# A minibinder for a putative pterin-4-alpha-carbinolamine dehydratase

The target was a putative pterin-4-alpha-carbinolamine dehydratase from Sphaerotilaceae.

Target sequence: MTLADLPTHCSNEVTALSEAEVSDLLDQISGWRLTQGALERRINFPNFHQTMAFVNAVAQLANEQDHHPDMHIAYGRCVVRFNTHSVRGISVNDFICAQLVNAMQPTSA

Starting binder sequence: DDLDDDDANLEIFIRFDSEDKIIIVAIKYRDNGKEYSGEYTFNYDDDKPFSEALYEITEKILKLLKR

Structure prediction before any mutation:
């Protein structure tokens, strides 16, 4: 299974990925890791205004996908976490959203 | 120890309860010995999209910081 094989839009019919499937997809996506049962990425910003602009962009993405993260925000930093509560684990939806977040925030300036 | 270095701290925790369609926002703010802590619940159902709810959260945070 590769990232390129994933749908471009989240769906409500998903199952939990196995540990092997999660590991394979994590090797293909930049900036994300599995932490405490969620795909997690930490993103730094020069100031709070840009941090909150990112938070709002992620919120819009989550609303469009009907798939929502948890976020921890401090000055110049946002930690985004995706998991799939309905399967109590990680699904393809978490990786779809992680890719969409990466597309809005390049890994380096 | 470095306990006095906490004068300008802001932390915001945003969690989502997709079953009940609410956003839970915990805010902690400290400035020069003045502390503020609060928890807010915002609904995002068919009448209030998620992005509108988060906009309200952002505006509330910004108003609190202007004090």
């Amino acid at each position: 299974m590769t990232l390129a094989d994933l749908p471009t839009h989240c769906s409500n019919e998903v199952t939990a990925l196995s540990e092997a499937e999660v590991s394979d997809l994590l090797d293909q996506i930049s900036g994300w890791r599995l932490t405490q049962g969620a795909l997690e990425r930490r993103i730094n910003f020069p100031n709070f205004h840009q941090t909150m602009a990112f938070v709002n962009a992620v919120a819009q993405l989550a609303n469009e996908q009907d798939h929502h993260p948890d976020m921890h925000i401090a000055y110049g930093r946002c930690v985004v976490r995706f998991n799939t509560h309905s399967v109590r684990g990680i699904s393809v939806n978490d990786f779809i959203c992680a890719q969409l977040v990466n597309a809005m925030q390049p890994t380096s300036a | 120890d470095d306990l006095d270095d906490d004068d300008a701290n802001l932390e915001i925790f945003i969690r989502f309860d997709s079953e009940d369609k609410i956003i839970i926002v915990a805010i902690k703010y400290r400035d020069n010995g003045k502390e503020y802590s609060g928890e807010y619940t915002f609904n995002y159902d068919d009448d209030k999209p998620f992005s509108e709810a988060l906009y309200e959260i952002t505006e509330k945070i910004l108003k609190l910081l202007k004090r």

All structures and changes in binding described here were computed, and none was measured experimentally.

## I14R

The binder bearing I14R was predicted to engage the target far less tightly than the starting design, which remained the current lead. In the binder's first strand, I14 had formed a backbone hydrogen bond with target M71 and rested against M71 and I73. The variant could not be placed reliably on the target, but burying a charge among these nonpolar side chains would probably be costly.

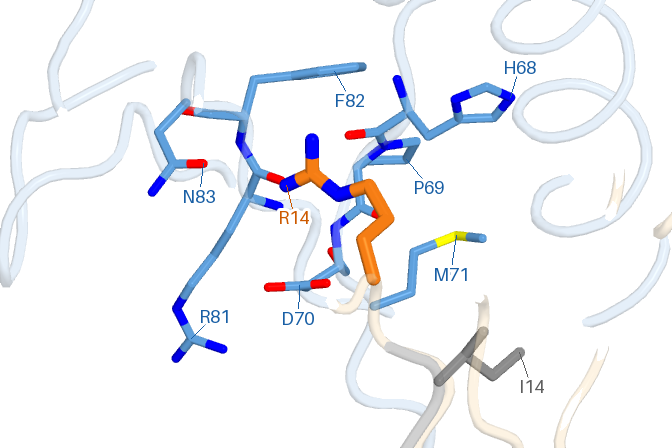
I14R overlaid on the earlier pose near target P69, D70 and M71, with the old side chain gray, the new one orange and target residues blue. Only one of the repeated predictions is pictured each time, with dashes for its possible hydrogen bonds; the text counts only contacts that most of the models share.

## E11L

By the model's reckoning, the E11L variant was a stronger binder, and it became the current lead. The first-strand glutamate had hydrogen-bonded to target H72, whereas leucine only grazed target I73. Elsewhere, binder D7 gained a salt bridge with target R77, while binder R15 and T58 stopped packing against target D70 and M52, respectively. The benefit may have come from this readjustment more than from leucine's own contact.

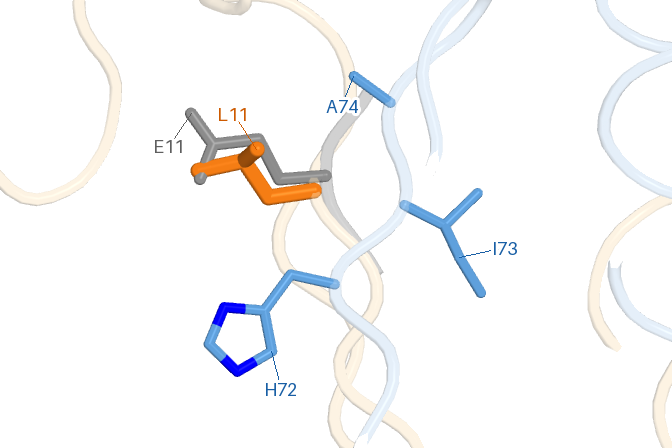
E11L beside target H72, I73 and A74.

## Y29F

For variant Y29F, predicted affinity was higher than that of the current lead, and the replacement was carried forward with E11L. Neither ring at this second-strand position made a lasting target contact, so the contacts did not explain the gain. Removing the hydroxyl may have suited the binder's internal packing.

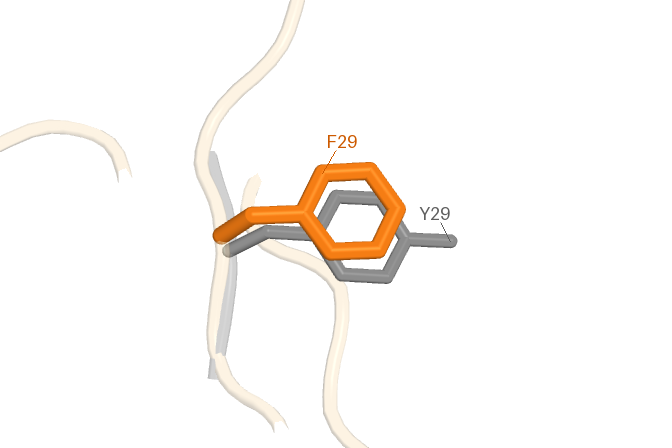
Y29F, with no target residue near enough to show.

## I23A

Following I23A, the target was expected to be bound far more weakly than by the current lead. Neither residue at this second-strand site touched the target consistently, yet several contacts rearranged, and binder F16 lost its hold on target A59 and M71. The larger isoleucine may have supported the fold behind the binding surface.

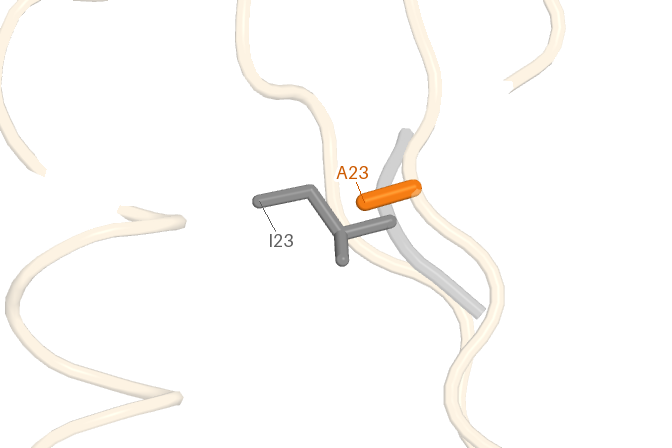
I23A, with no target residue in range.

## D47K

Introducing D47K into the binder greatly decreased its computed affinity. This loop position had no persistent target contact before or after the charge reversal, leaving the loss unexplained by the interface.

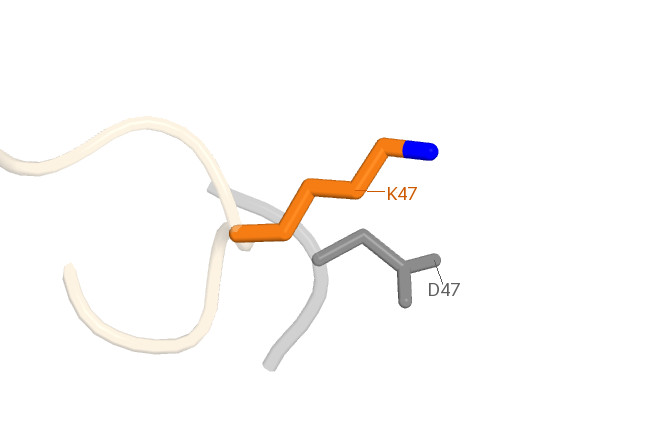
D47K, with the earlier binder overlaid on the new pose and no target residue nearby.

## F16Q

The F16Q variant's predicted affinity fell sharply. In the binder's first strand, F16 had lain against target A59, H68, P69 and M71. Glutamine kept the packing with H68 and formed hydrogen bonds to target H68 and D70, while binder S18 gained one to target H85. Binder F50 and L54, however, lost contacts with the target helix. The new polar bonds apparently could not replace the broad surface of an aromatic ring.

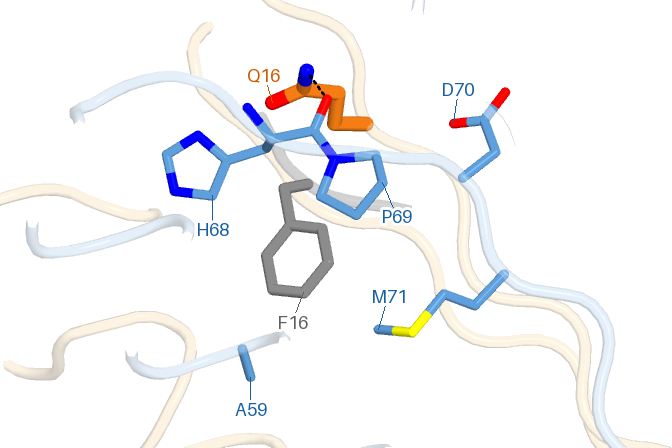
F16Q among target A59, H68, P69, D70 and M71.

## F50D

The binder bearing F50D was modelled as holding the target far less tightly than the current lead did. From the binder's second helix, F50 had covered A59 and N63 on the target helix. Aspartate instead hydrogen-bonded to target H68. A short, charged side chain was probably a poor substitute for a ring that could shield this surface from water.

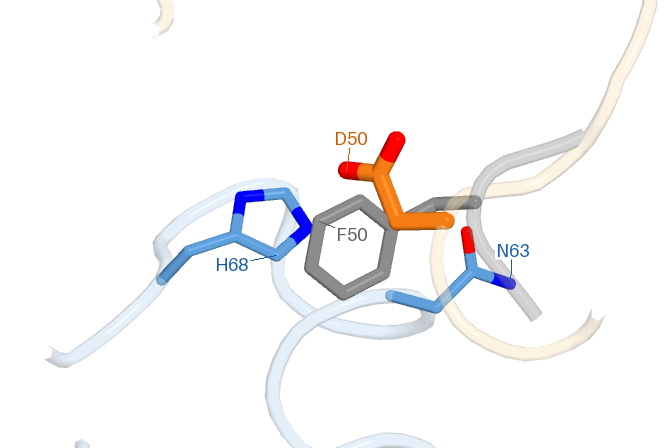
F50D near target N63 and H68, with the earlier binder overlaid on the new pose.

## L62N

The model judged the L62N variant a much weaker binder than the current lead. L62, in the binder's second helix, had leaned on target F48, whereas asparagine found no steady partner. Among other shifts, binder T58 lost its hydrogen bond to target N56. Removing a nonpolar contact with F48 may have changed how the whole helix sat.

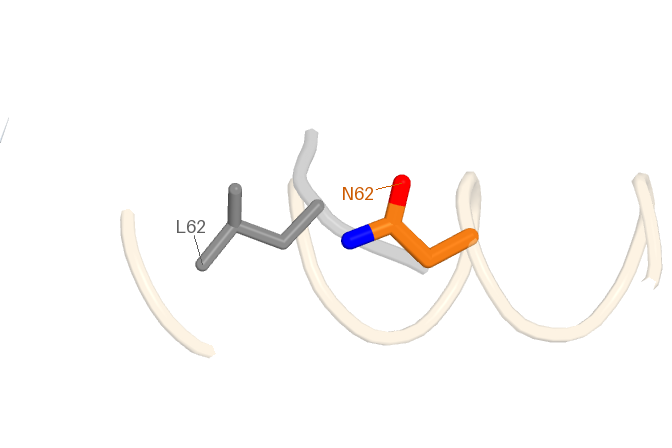
L62N, with the earlier binder superimposed on the new pose and no target residue close by.

## T58L

For variant T58L, computed affinity was far below that of the current lead. The second-helix threonine had hydrogen-bonded to target N56. Leucine exchanged that bond for packing against target M52, and binder I61 lost contact with target F48. The site seemed to prefer a small polar partner to extra nonpolar bulk.

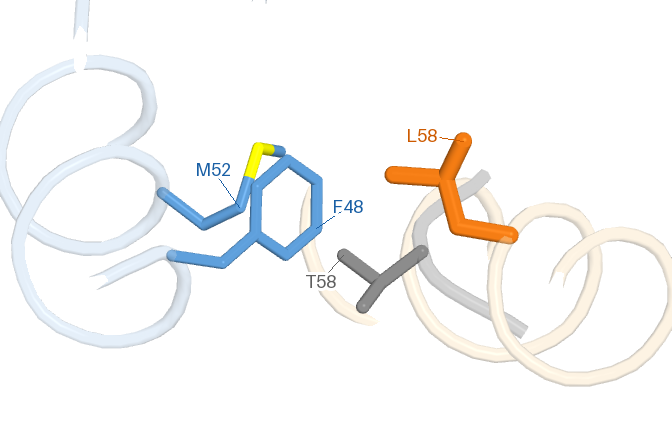
T58L near target F48 and M52, with the earlier binder overlaid on the new pose.

## I14L

Following I14L, binding was predicted to be far poorer than with the current lead. The backbone hydrogen bond to target M71 survived, but side-chain packing moved from target I73 to M71, and binder L10 left target Y75. Isoleucine branches next to the backbone and generally favors strands. Together with I14R, this suggested that the position needed a particular shape as well as nonpolar character.

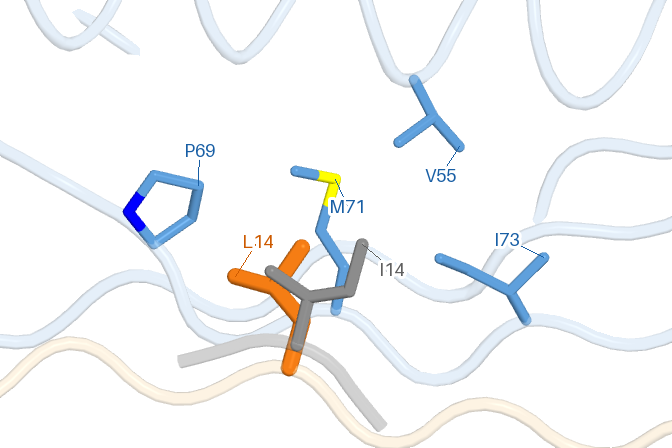
I14L among target V55, P69, M71 and I73.

## L10I

Introducing L10I decreased the binder's modelled affinity. The first-strand leucine had reached two target rings, F48 and Y75, while isoleucine merely brushed target I73, A74 and Y75. Here, moving the branch closer to the backbone probably left too little bulk at the tip to meet both rings.

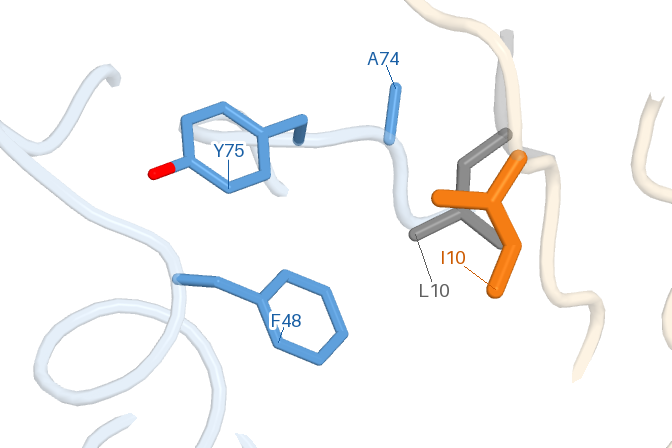
L10I beside target F48, A74 and Y75.

## F16L

The F16L variant's computed affinity dropped steeply. Leucine lay against target D70 and M71 and made a backbone hydrogen bond with M71, but lacked the ring's contacts with target A59, H68 and P69. The binder also shifted on the target. As with F16Q, the likely cause was loss of the large, flat ring, for which nonpolar character alone did not compensate.

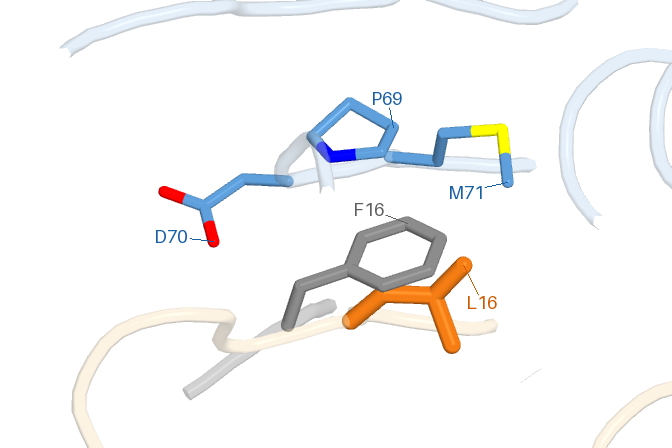
F16L near target P69, D70 and M71, with the earlier binder overlaid on the new pose.

## L65M

The binder bearing L65M was predicted to engage the target less tightly than the current lead. Methionine in the second helix preserved leucine's contact with target F48 and also reached target Y75, but binder L10 lost its own contact with Y75. The longer, more flexible chain may have displaced a better-fitting neighbor.

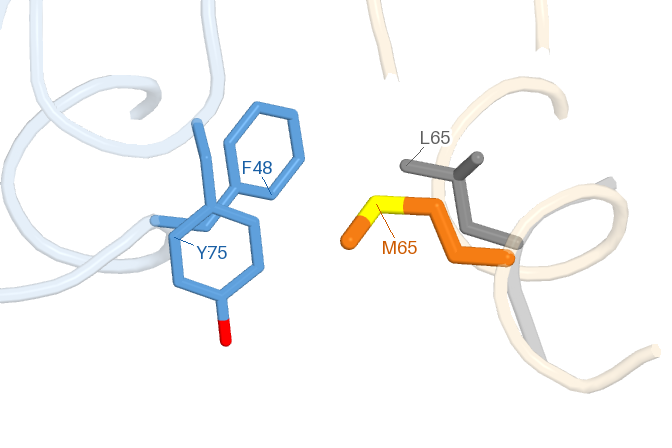
L65M beside target F48 and Y75.

## F50L

By the model's estimate, the F50L variant was a far weaker binder than the current lead. Leucine still met target N63, but touched target Q60 in place of A59. Both aspartate and leucine had thus given up A59, suggesting that phenylalanine's size and shape mattered on this part of the helix.

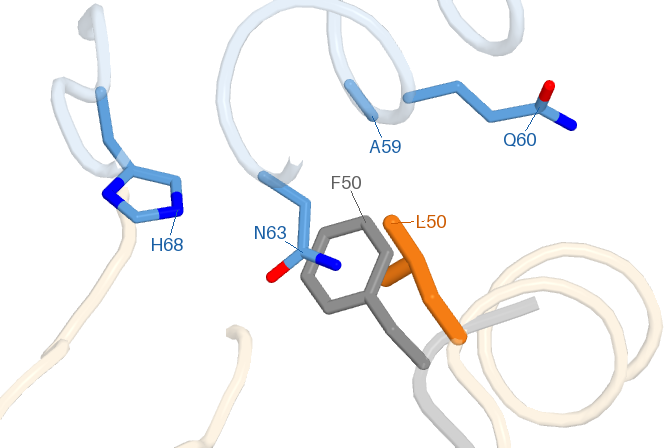
F50L among target A59, Q60, N63 and H68.

## S18P

For variant S18P, predicted affinity was similar to that of the current lead, and the replacement was not kept. Serine in this binder loop had only skimmed target D66 and H68, whereas proline settled against H68. The closer contact apparently brought little net benefit.

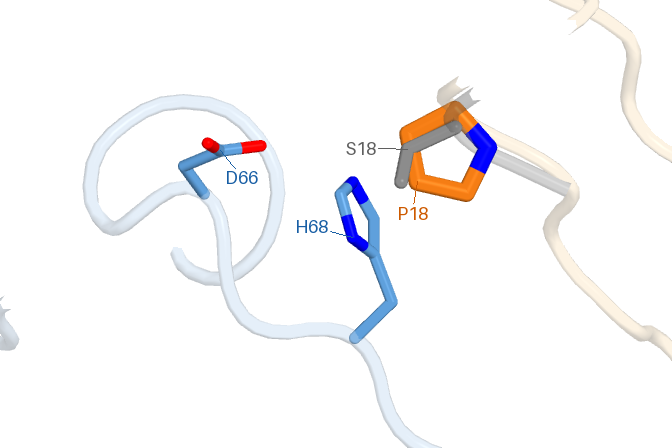
S18P beside target D66 and H68.

## L10Q

Following L10Q, the target was expected to be held much more weakly than by the current lead. Leucine's packing against target F48 and Y75 dwindled to a glancing contact with Y75. As with L10I, the loss probably reflected a poorer fit to the two rings, here compounded by a polar amide.

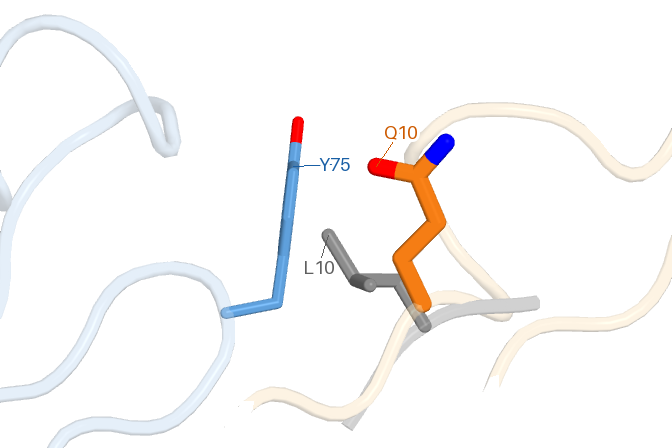
L10Q near target Y75, with the earlier binder overlaid on the new pose.

## R67Q

Introducing R67Q left computed affinity essentially unchanged, and the current lead was retained. Neither side chain at the binder's C-terminus had a stable target contact, consistent with the charge there mattering little.

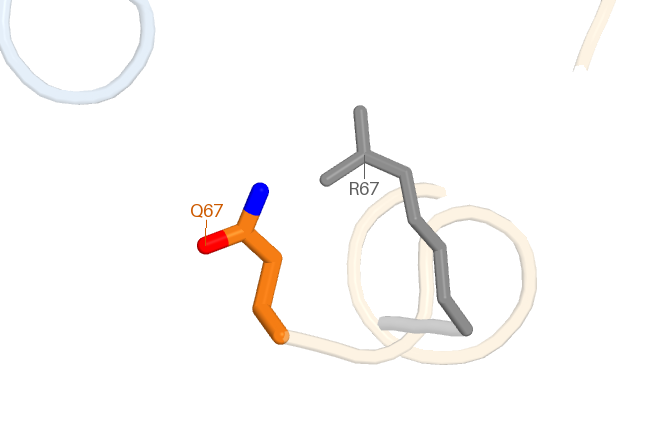
R67Q, with the earlier binder overlaid on the new pose and no target residue in range.

## The E11L/Y29F design

The best design overall was E11L/Y29F. It had a confidently modelled interface and was predicted to bind far better than the starting design.

Final binder sequence: DDLDDDDANLLIFIRFDSEDKIIIVAIKFRDNGKEYSGEYTFNYDDDKPFSEALYEITEKILKLLKR

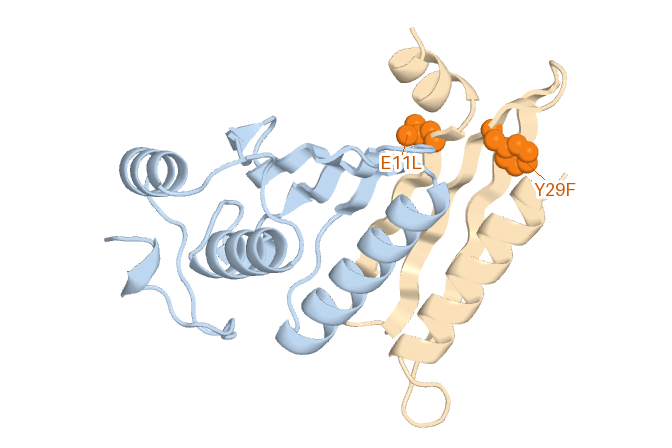
The final complex, with the target pale blue, the binder pale orange and the E11L/Y29F side chains as orange spheres.

The predictions favored a binder that paired a strand with the target's strand and laid a helix against its helix. Binder I12 and I14 supplied backbone hydrogen bonds to target I73 and M71, while binder F13 met target H72 and binder D7 formed a salt bridge with target R77. Binder L10, I12, I61, L62 and L65 made a nonpolar cluster around target F48, and binder F16, F50 and L54 converged on target A59.

Among the binder side chains compared, the predictions preferred phenylalanine at 16 and 50, isoleucine at 14, leucine at 10, 62 and 65, and a small hydrogen-bonding threonine at 58, facing target N56. They also favored binder L11, I23, F29 and D47, despite little or no direct contact. They argued against polar or charged groups at the nonpolar contact sites, smaller substitutes for the rings at 16 and 50, and treating leucine and isoleucine as interchangeable.